# A minibinder against a nucleotidyltransferase domain

The target, a nucleotidyltransferase domain protein from Eubacteriales: MKMHSQEQIQTITKEIVDEVIQLLQENVYKIVLYGSYARGDFTKESDIDVLILLNCDKEQVMKYRKQISRLSSRIGLKNDVEVSLLLRDRETFEKQGDTLPFYKNVKKEGVALYE

The starting binder, 89 residues long: SELRKRIYDYLKKAKDKAEYYINNDEEDTDKFIKNFKKALEKYKKELSKIKEEDKELYKAFAAIDVDEMPNVNDVLDTIIELRDALKRR

In silico complex, binder last:
């Protein structure tokens, strides 16, 4: 894996956003960068971590997982970086967002890529 | 810490397995899910013994409701959340 510049990361995240919107369209509520790239403490081995919040319910979220997994693999291979795309329904994120450590960290440190 | 490293190594392997099951539409996942739940309880107990040294990682494990984990997709989500907690120092 190679170290990417900030401009390369911005290009990759824009590609992620564009492809996710093309795939899921009006179902996308928000797309958030989190993890080491959002914090600024990434290394050359760090994943690009992205949370995709959907307007649909949990069962609908699950039917998109295989497509999203394939998308993350394709973009990751193209750009020589590991891409981690996490899907969540909006309701779960809002209900647990002030309670569970993961969601609290995303709310505190996340960088909105699409809203 | 040696516990953090063991958990990190386990979760990396578990993530690869979960993705394999999802990407190949594997239906025979019950044993994998059972073993993952068992591992979570084991690491939660080990973390509870040192929770003053790593409060945030213990909190992440304590927040997991294994009864809300019926399929491999839920396992993968849990793994991603726990790996995020592990990446924080």
């Amino acid at each position: 894996m190679k170290m990417h510049s900030q401009e390369q990361i911005q290009t990759i995240t824009k590609e992620i956003v564009d492809e996710v919107i093309q795939l899921l369209q009006e179902n996308v509520y928000k797309i958030v960068l989190y993890g080491s790239y959002a914090r600024g403490d990434f290394t050359k081995e760090s994943d690009i971590d992205v949370l995709i919040l959907l307007n649909c319910d949990k069962e609908q979220v699950m039917k998109y997982r295989k497509q999203i997994s394939r998308l993350s693999s394709r973009i990751g291979l193209k750009n020589d970086v590991e891409v981690s795309l996490l899907l969540r329904d909006r309701e779960t994120f809002e209900k647990q967002g002030d309670t569970l450590p993961f969601y609290k960290n995303v709310k505190k440190e996340g960088v909105a890529l699409y809203e | 810490s040696e516990l953090r490293k063991r958990i990190y190594d386990y979760l990396k392997k578990a993530k690869d397995k979960a993705e394999y099951y999802i990407n190949n539409d594997e239906e025979d996942t019950d044993k994998f899910i059972k073993n993952f739940k068992k591992a979570l309880e084991k690491y939660k107990k080990e973390l509870s013994k040192i929770k003053e040294e790593d409060k945030e990682l213990y909190k992440a494990f304590a927040a997991i409701d294994v009864d809300e984990m019926p399929n491999v997709n839920d396992v993968l989500d849990t793994i991603i959340e726990l790996r995020d907690a592990l990446k924080r120092r």

The target's site spanned a basic helical face (R65, K66, R70), strand residues including S84 and L86, and the aromatic Y34 and F102, along with acidic D47, D49 and E82. The binder met it mainly through helices 1 and 4. All structures and binding outcomes here were computed, and none was measured.

## Helix 3 and the binder's C-terminal end

The first mutant carried A60K in helix 3, where the alanine had no lasting target contact. Its predicted affinity was lower than that of the running best, the starting design. The complex could not be modelled reliably, leaving the cause unclear.

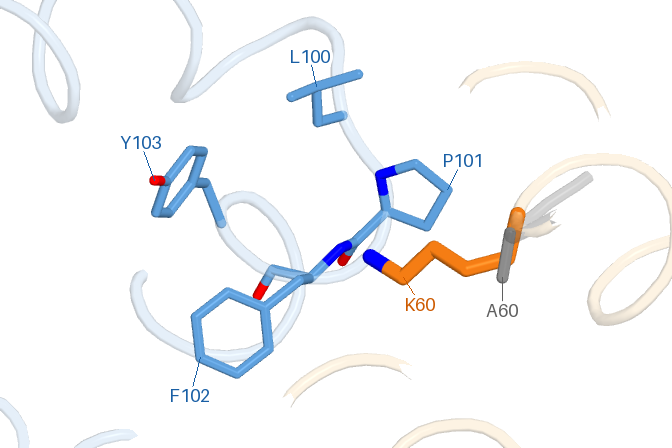
A60K laid onto the earlier pose near target L100, P101, F102 and Y103, with the old side chain gray, the new one orange and target residues blue. The close-ups each come from a single predicted structure, whose polar contacts are dashed; the discussion ignores those that don't recur across predictions.

The next mutant combined D25T, K87H and R88M. Binder loop residue D25 had formed a salt bridge with target K66, binder K87 with target D47 and D49, and binder R88 with target E109. Judged against the running best, the edits conferred about the same predicted binding and were not kept. The binder's placement was uncertain, so what replaced those bridges was unknown.

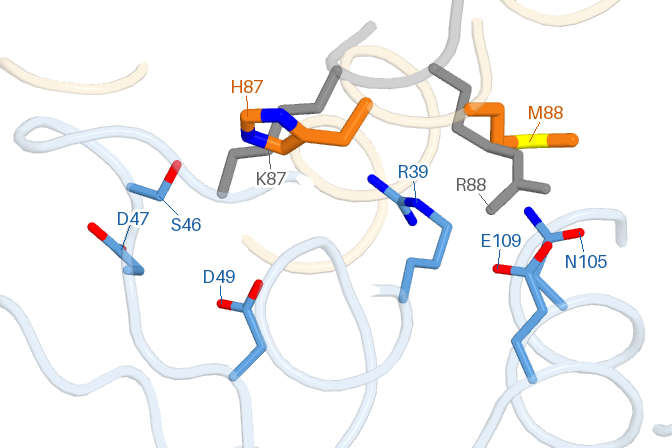
R88M and K87H with target R39, D47, D49, N105 and E109.

A63K replaced a helix 3 alanine that grazed target L100 and P101. It was predicted to leave the binder less able to bind. No dependable arrangement emerged, though a long lysine may have been hard to fit so near the target.

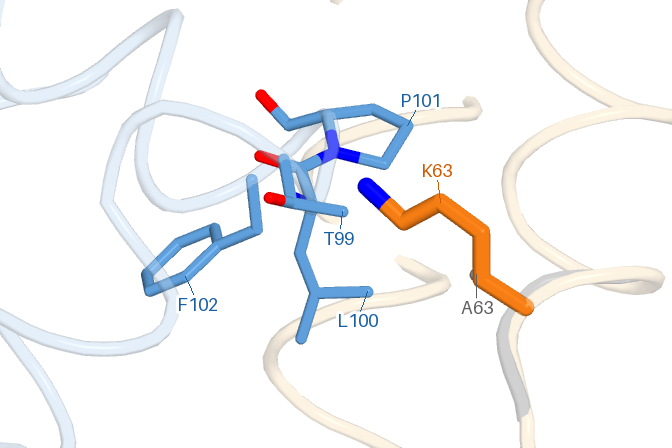
A63K laid onto the earlier pose near target T99, L100, P101 and F102.

R88K changed the binder's terminal loop, where arginine lay against target N105 and paired with E109, close to the like charge of R39. Given this edit, predicted binding dropped. The lysine's contacts were unresolved, but positive charge alone apparently could not substitute for arginine.

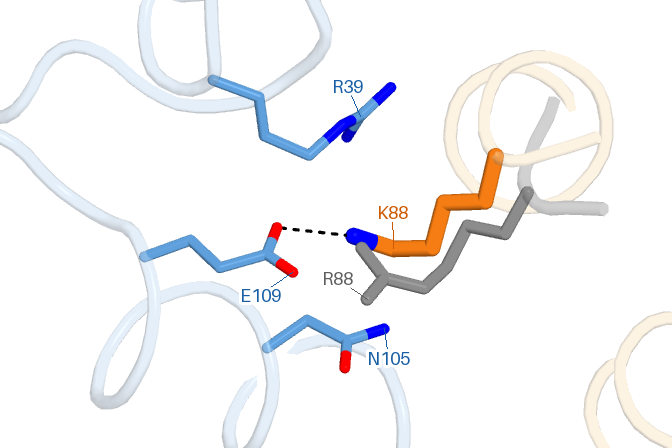
Binder R88K with target R39, N105 and E109.

R88T exchanged that same partner of target E109 for a short, neutral residue. This mutant was predicted to bind more weakly than the running best, still the starting design. Its geometry was also uncertain. Losing arginine's hydrogen-bonding tip might explain both single edits, although methionine had been tolerated here alongside other changes.

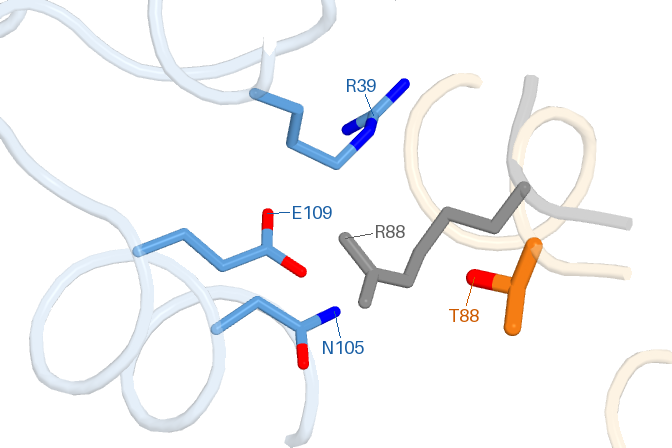
Binder R88T with target R39, N105 and E109.

## Helix 1 and the ends of helix 4

N73P altered a binder residue early in helix 4 that rested on target M62 and R65. Following the edit, the complex showed improved predicted binding, and this mutant became the running best. Proline stayed against R65, while binder I22 settled against target S69 and binder N23 against target R70. Proline can suit a helix's first turn, and may have adjusted how the binder sat.

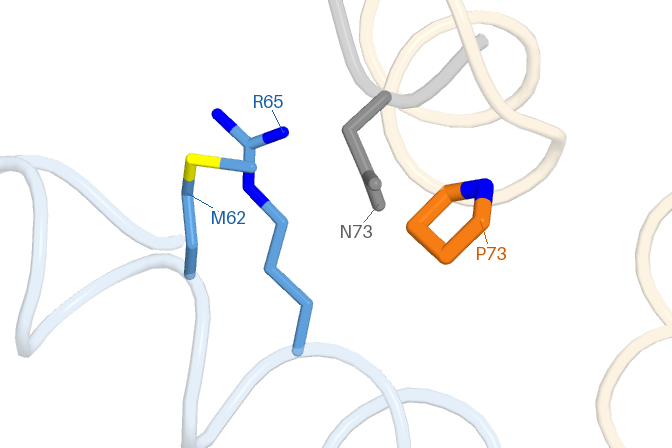
N73P with target M62 and R65.

N23L replaced a helix 1 asparagine that hydrogen-bonded to target S73, lay against R70 and bonded to it through the binder's backbone. Predicted affinity seemed about the same as the running best's, so asparagine stayed. Leucine leaned on target S69 and R70, while binder D25 lost its bridge to R70. Nonpolar contact perhaps offset the lost polar bonds.

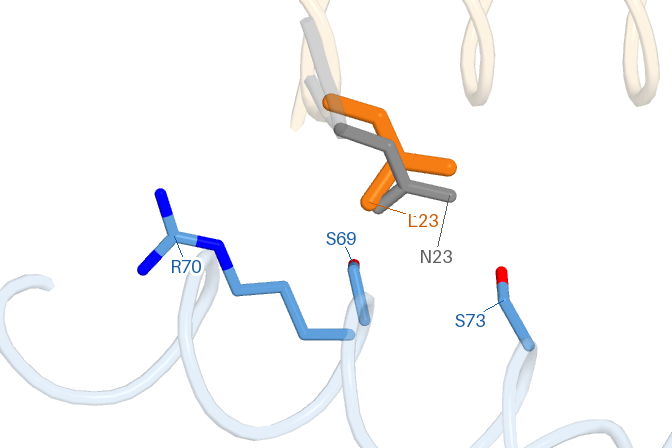
N23L with target S69, R70 and S73.

K17Q changed a helix 1 lysine with no persistent target contact. It conferred essentially no change in computed binding and was set aside. Glutamine found no partner either, suggesting that this position lay outside the interface.

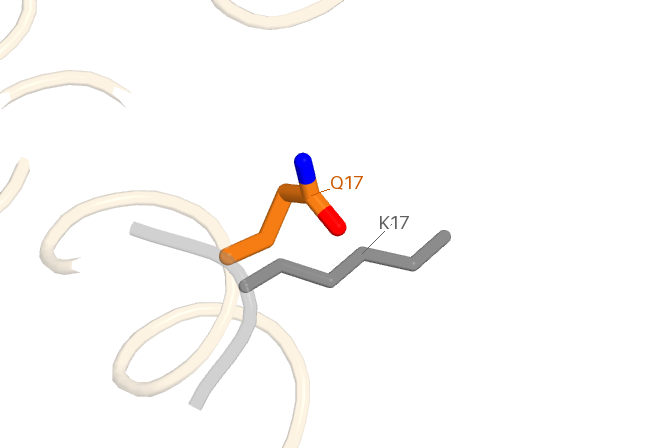
K17Q, with no target residue near enough to draw.

K87T removed the lysine near the end of helix 4 that bridged target D47 and D49. It was predicted to leave the binder better able to bind, and joined N73P in the running best. Threonine hydrogen-bonded to target R39 through its side chain and backbone, and binder R88 also came against R39. A small, neutral hydroxyl side chain may have suited this arginine's neighbourhood, and exposed salt bridges often contribute little because water competes for their charges.

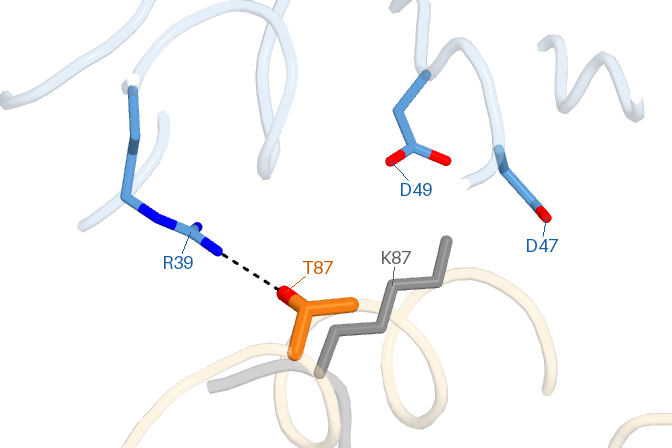
K87T with target R39, D47 and D49.

## The target's strands and aromatic patch

I22Y, N23E and D84E came together. Binder I22 had touched target K66, and binder N23 had hydrogen-bonded to target S69, R70 and S73. Binder D84, in helix 4, lay on target Y34 and F102, near acidic D49. Predicted binding dropped sharply. No trustworthy structure resulted, and no single edit could be blamed, though glutamate at 84 retained a possibly awkward negative charge.

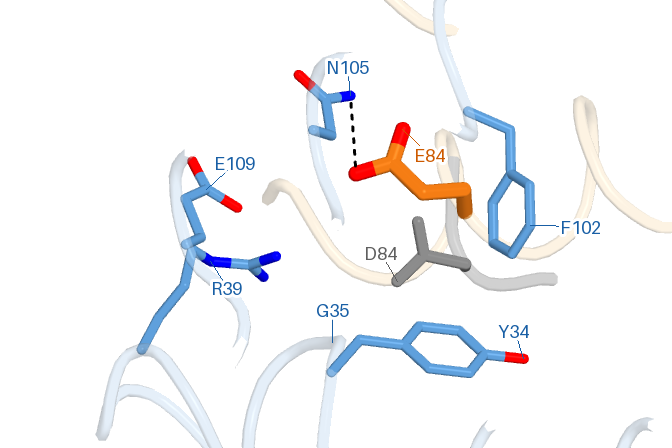
D84E with target Y34, G35, F102, N105 and E109.

I80Q replaced a helix 4 isoleucine that rested on target S84. This mutant was expected to bind more weakly than the running best. Glutamine only brushed target Y34, S84, L85 and L86, and binder N23 lost its packing against target R70. The strand surface probably favored a branched, nonpolar side chain over a flexible amide without a hydrogen-bond partner.

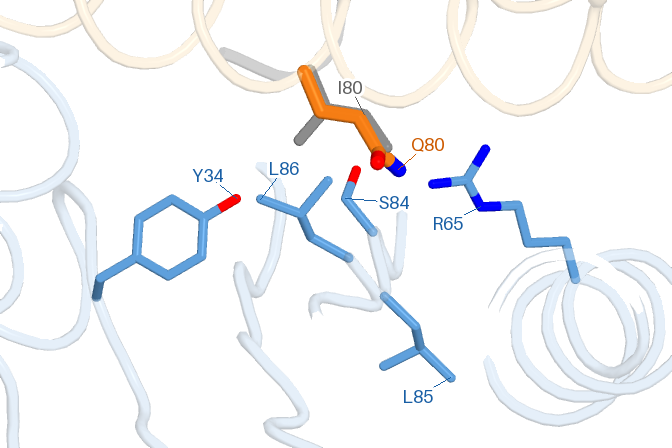
I80Q with target Y34, S84, L85 and L86.

D84Y changed only the binder aspartate lying on target Y34 and F102 near D49. The modelled complex showed improved binding, and the edit was carried forward. Tyrosine kept those aromatic neighbours, reached target G35, N105, V106 and E109, and hydrogen-bonded to E109 and the backbone of N105. Binder K15 also gained a bond to the backbone of target V83. The ring likely covered more surface and positioned its hydroxyl usefully, while repulsion from D49 disappeared.

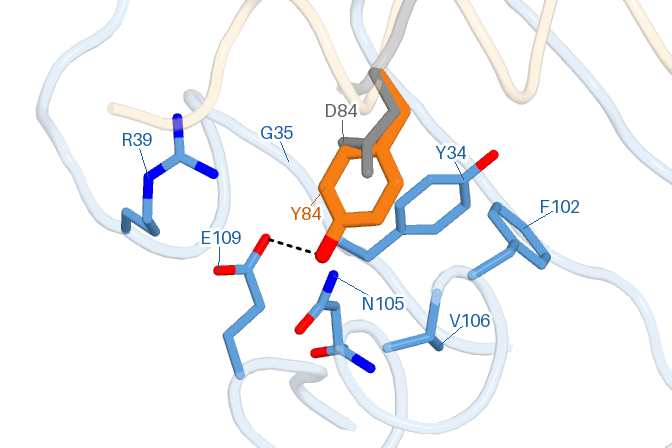
D84Y with target Y34, G35, F102, N105, V106 and E109.

E81L replaced a helix 4 glutamate that paired with target R88 and touched F102. Predicted affinity appeared level with the running best's, and the edit was not kept. Leucine still touched F102 but could not form the bridge. Binder I22 gained contacts while binder Y84 and T87 lost some, so the changes may have cancelled.

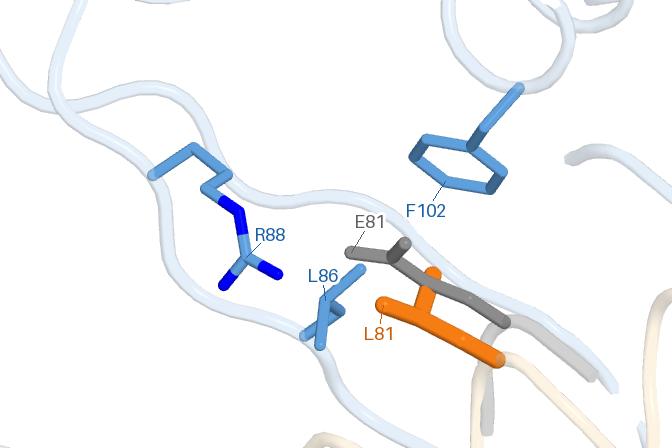
E81L with target L86, R88 and F102.

Y84T exchanged the binder tyrosine, spread from target Y34 to E109, for a small hydroxyl side chain. Against the running best, it conferred greatly diminished predicted binding. Threonine reached only target Y34 and F102, and binder K15 lost its bond to target V83. Since threonine is also neutral, tyrosine's advantage probably depended on size and reach beyond simply removing a charge.

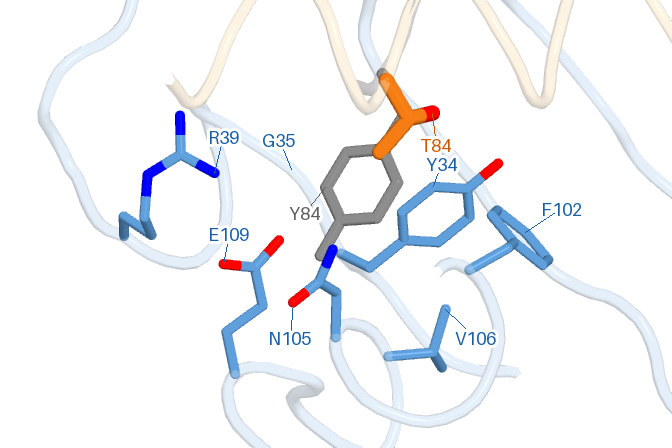
Y84T with target Y34, G35, F102, N105, V106 and E109.

## Along helix 4

Y8A, P73N and E81L were combined. Binder Y8, in helix 1, had skimmed target E45, binder P73 had rested on target R65, and binder E81 had engaged target R88 and F102. The mutant was predicted to be better able to bind and became the running best.

Alanine made no stable contact, the restored asparagine stayed on R65, and leucine now lay against both target L86 and F102. Binder K12 gained a bridge to target E82. Nonpolar packing may have helped, but E81L alone had been neutral and proline had earlier beaten asparagine, so the gain could be assigned only to the combination.

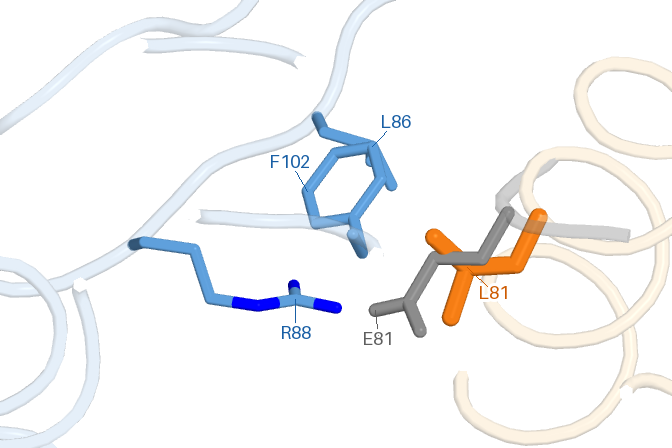
E81L with target L86, R88 and F102.

N73D, L76Y and T87R all changed helix 4. Binder N73 had touched target R65, binder L76 had grazed target S69, and binder T87 had hydrogen-bonded to target R39. Given these edits, predicted binding fell steeply.

Aspartate remained against R65, and tyrosine only skimmed target S72, V83 and L85. Arginine traded the R39 bonds for bridges to target D47 and D49, while binder D25 lost its packing on target K66. Returning to lysine-like contacts at 87 may have hurt, but that edit was not isolated.

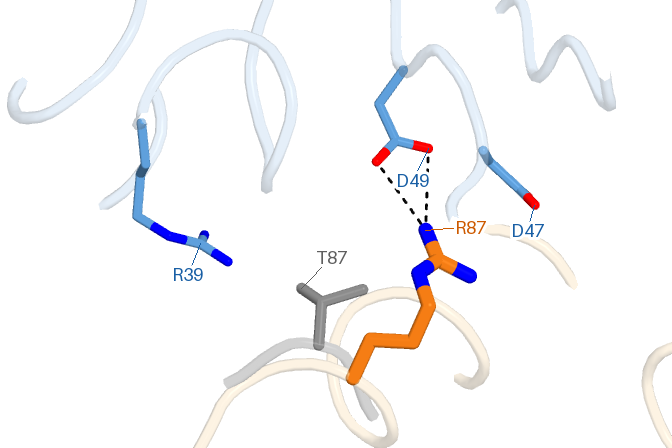
T87R with target R39, D47 and D49.

## The interface as a whole

The overall best design carried Y8A, E81L, D84Y and K87T, with position 73 back at asparagine, and was predicted to bind far better than the start.

Its sequence: SELRKRIADYLKKAKDKAEYYINNDEEDTDKFIKNFKKALEKYKKELSKIKEEDKELYKAFAAIDVDEMPNVNDVLDTIILLRYALTRR

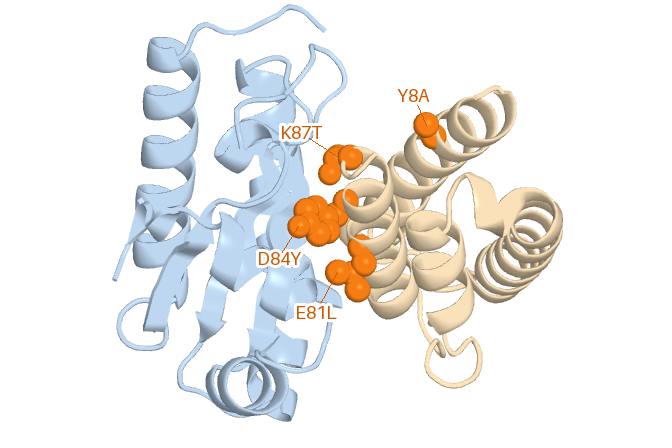
The final complex, with the target pale blue, the binder pale orange and side chains that differ from the start as orange spheres.

The predictions favor a binder whose helix 4 offers a large aromatic side chain with a polar tip at 84, reaching from target Y34 and F102 to E109. They also favor nonpolar isoleucine at 80 over the target's strand, a small hydroxyl at 87 for target R39, and arginine at 88 for target E109. Leucine at 81 and the choice at 73 depend on context.

Supporting contacts in the best model come from binder K12 and K15 at target E82, binder N23 at target S69 and S73, and binder D25, D74 and D77 at the target's basic residues. The predictions argue against a small residue at 84, glutamine at 80, lysine at 60 or 63, and lysine or threonine at 88. They give no reason to trade the hydrogen bonds at 87 for salt bridges.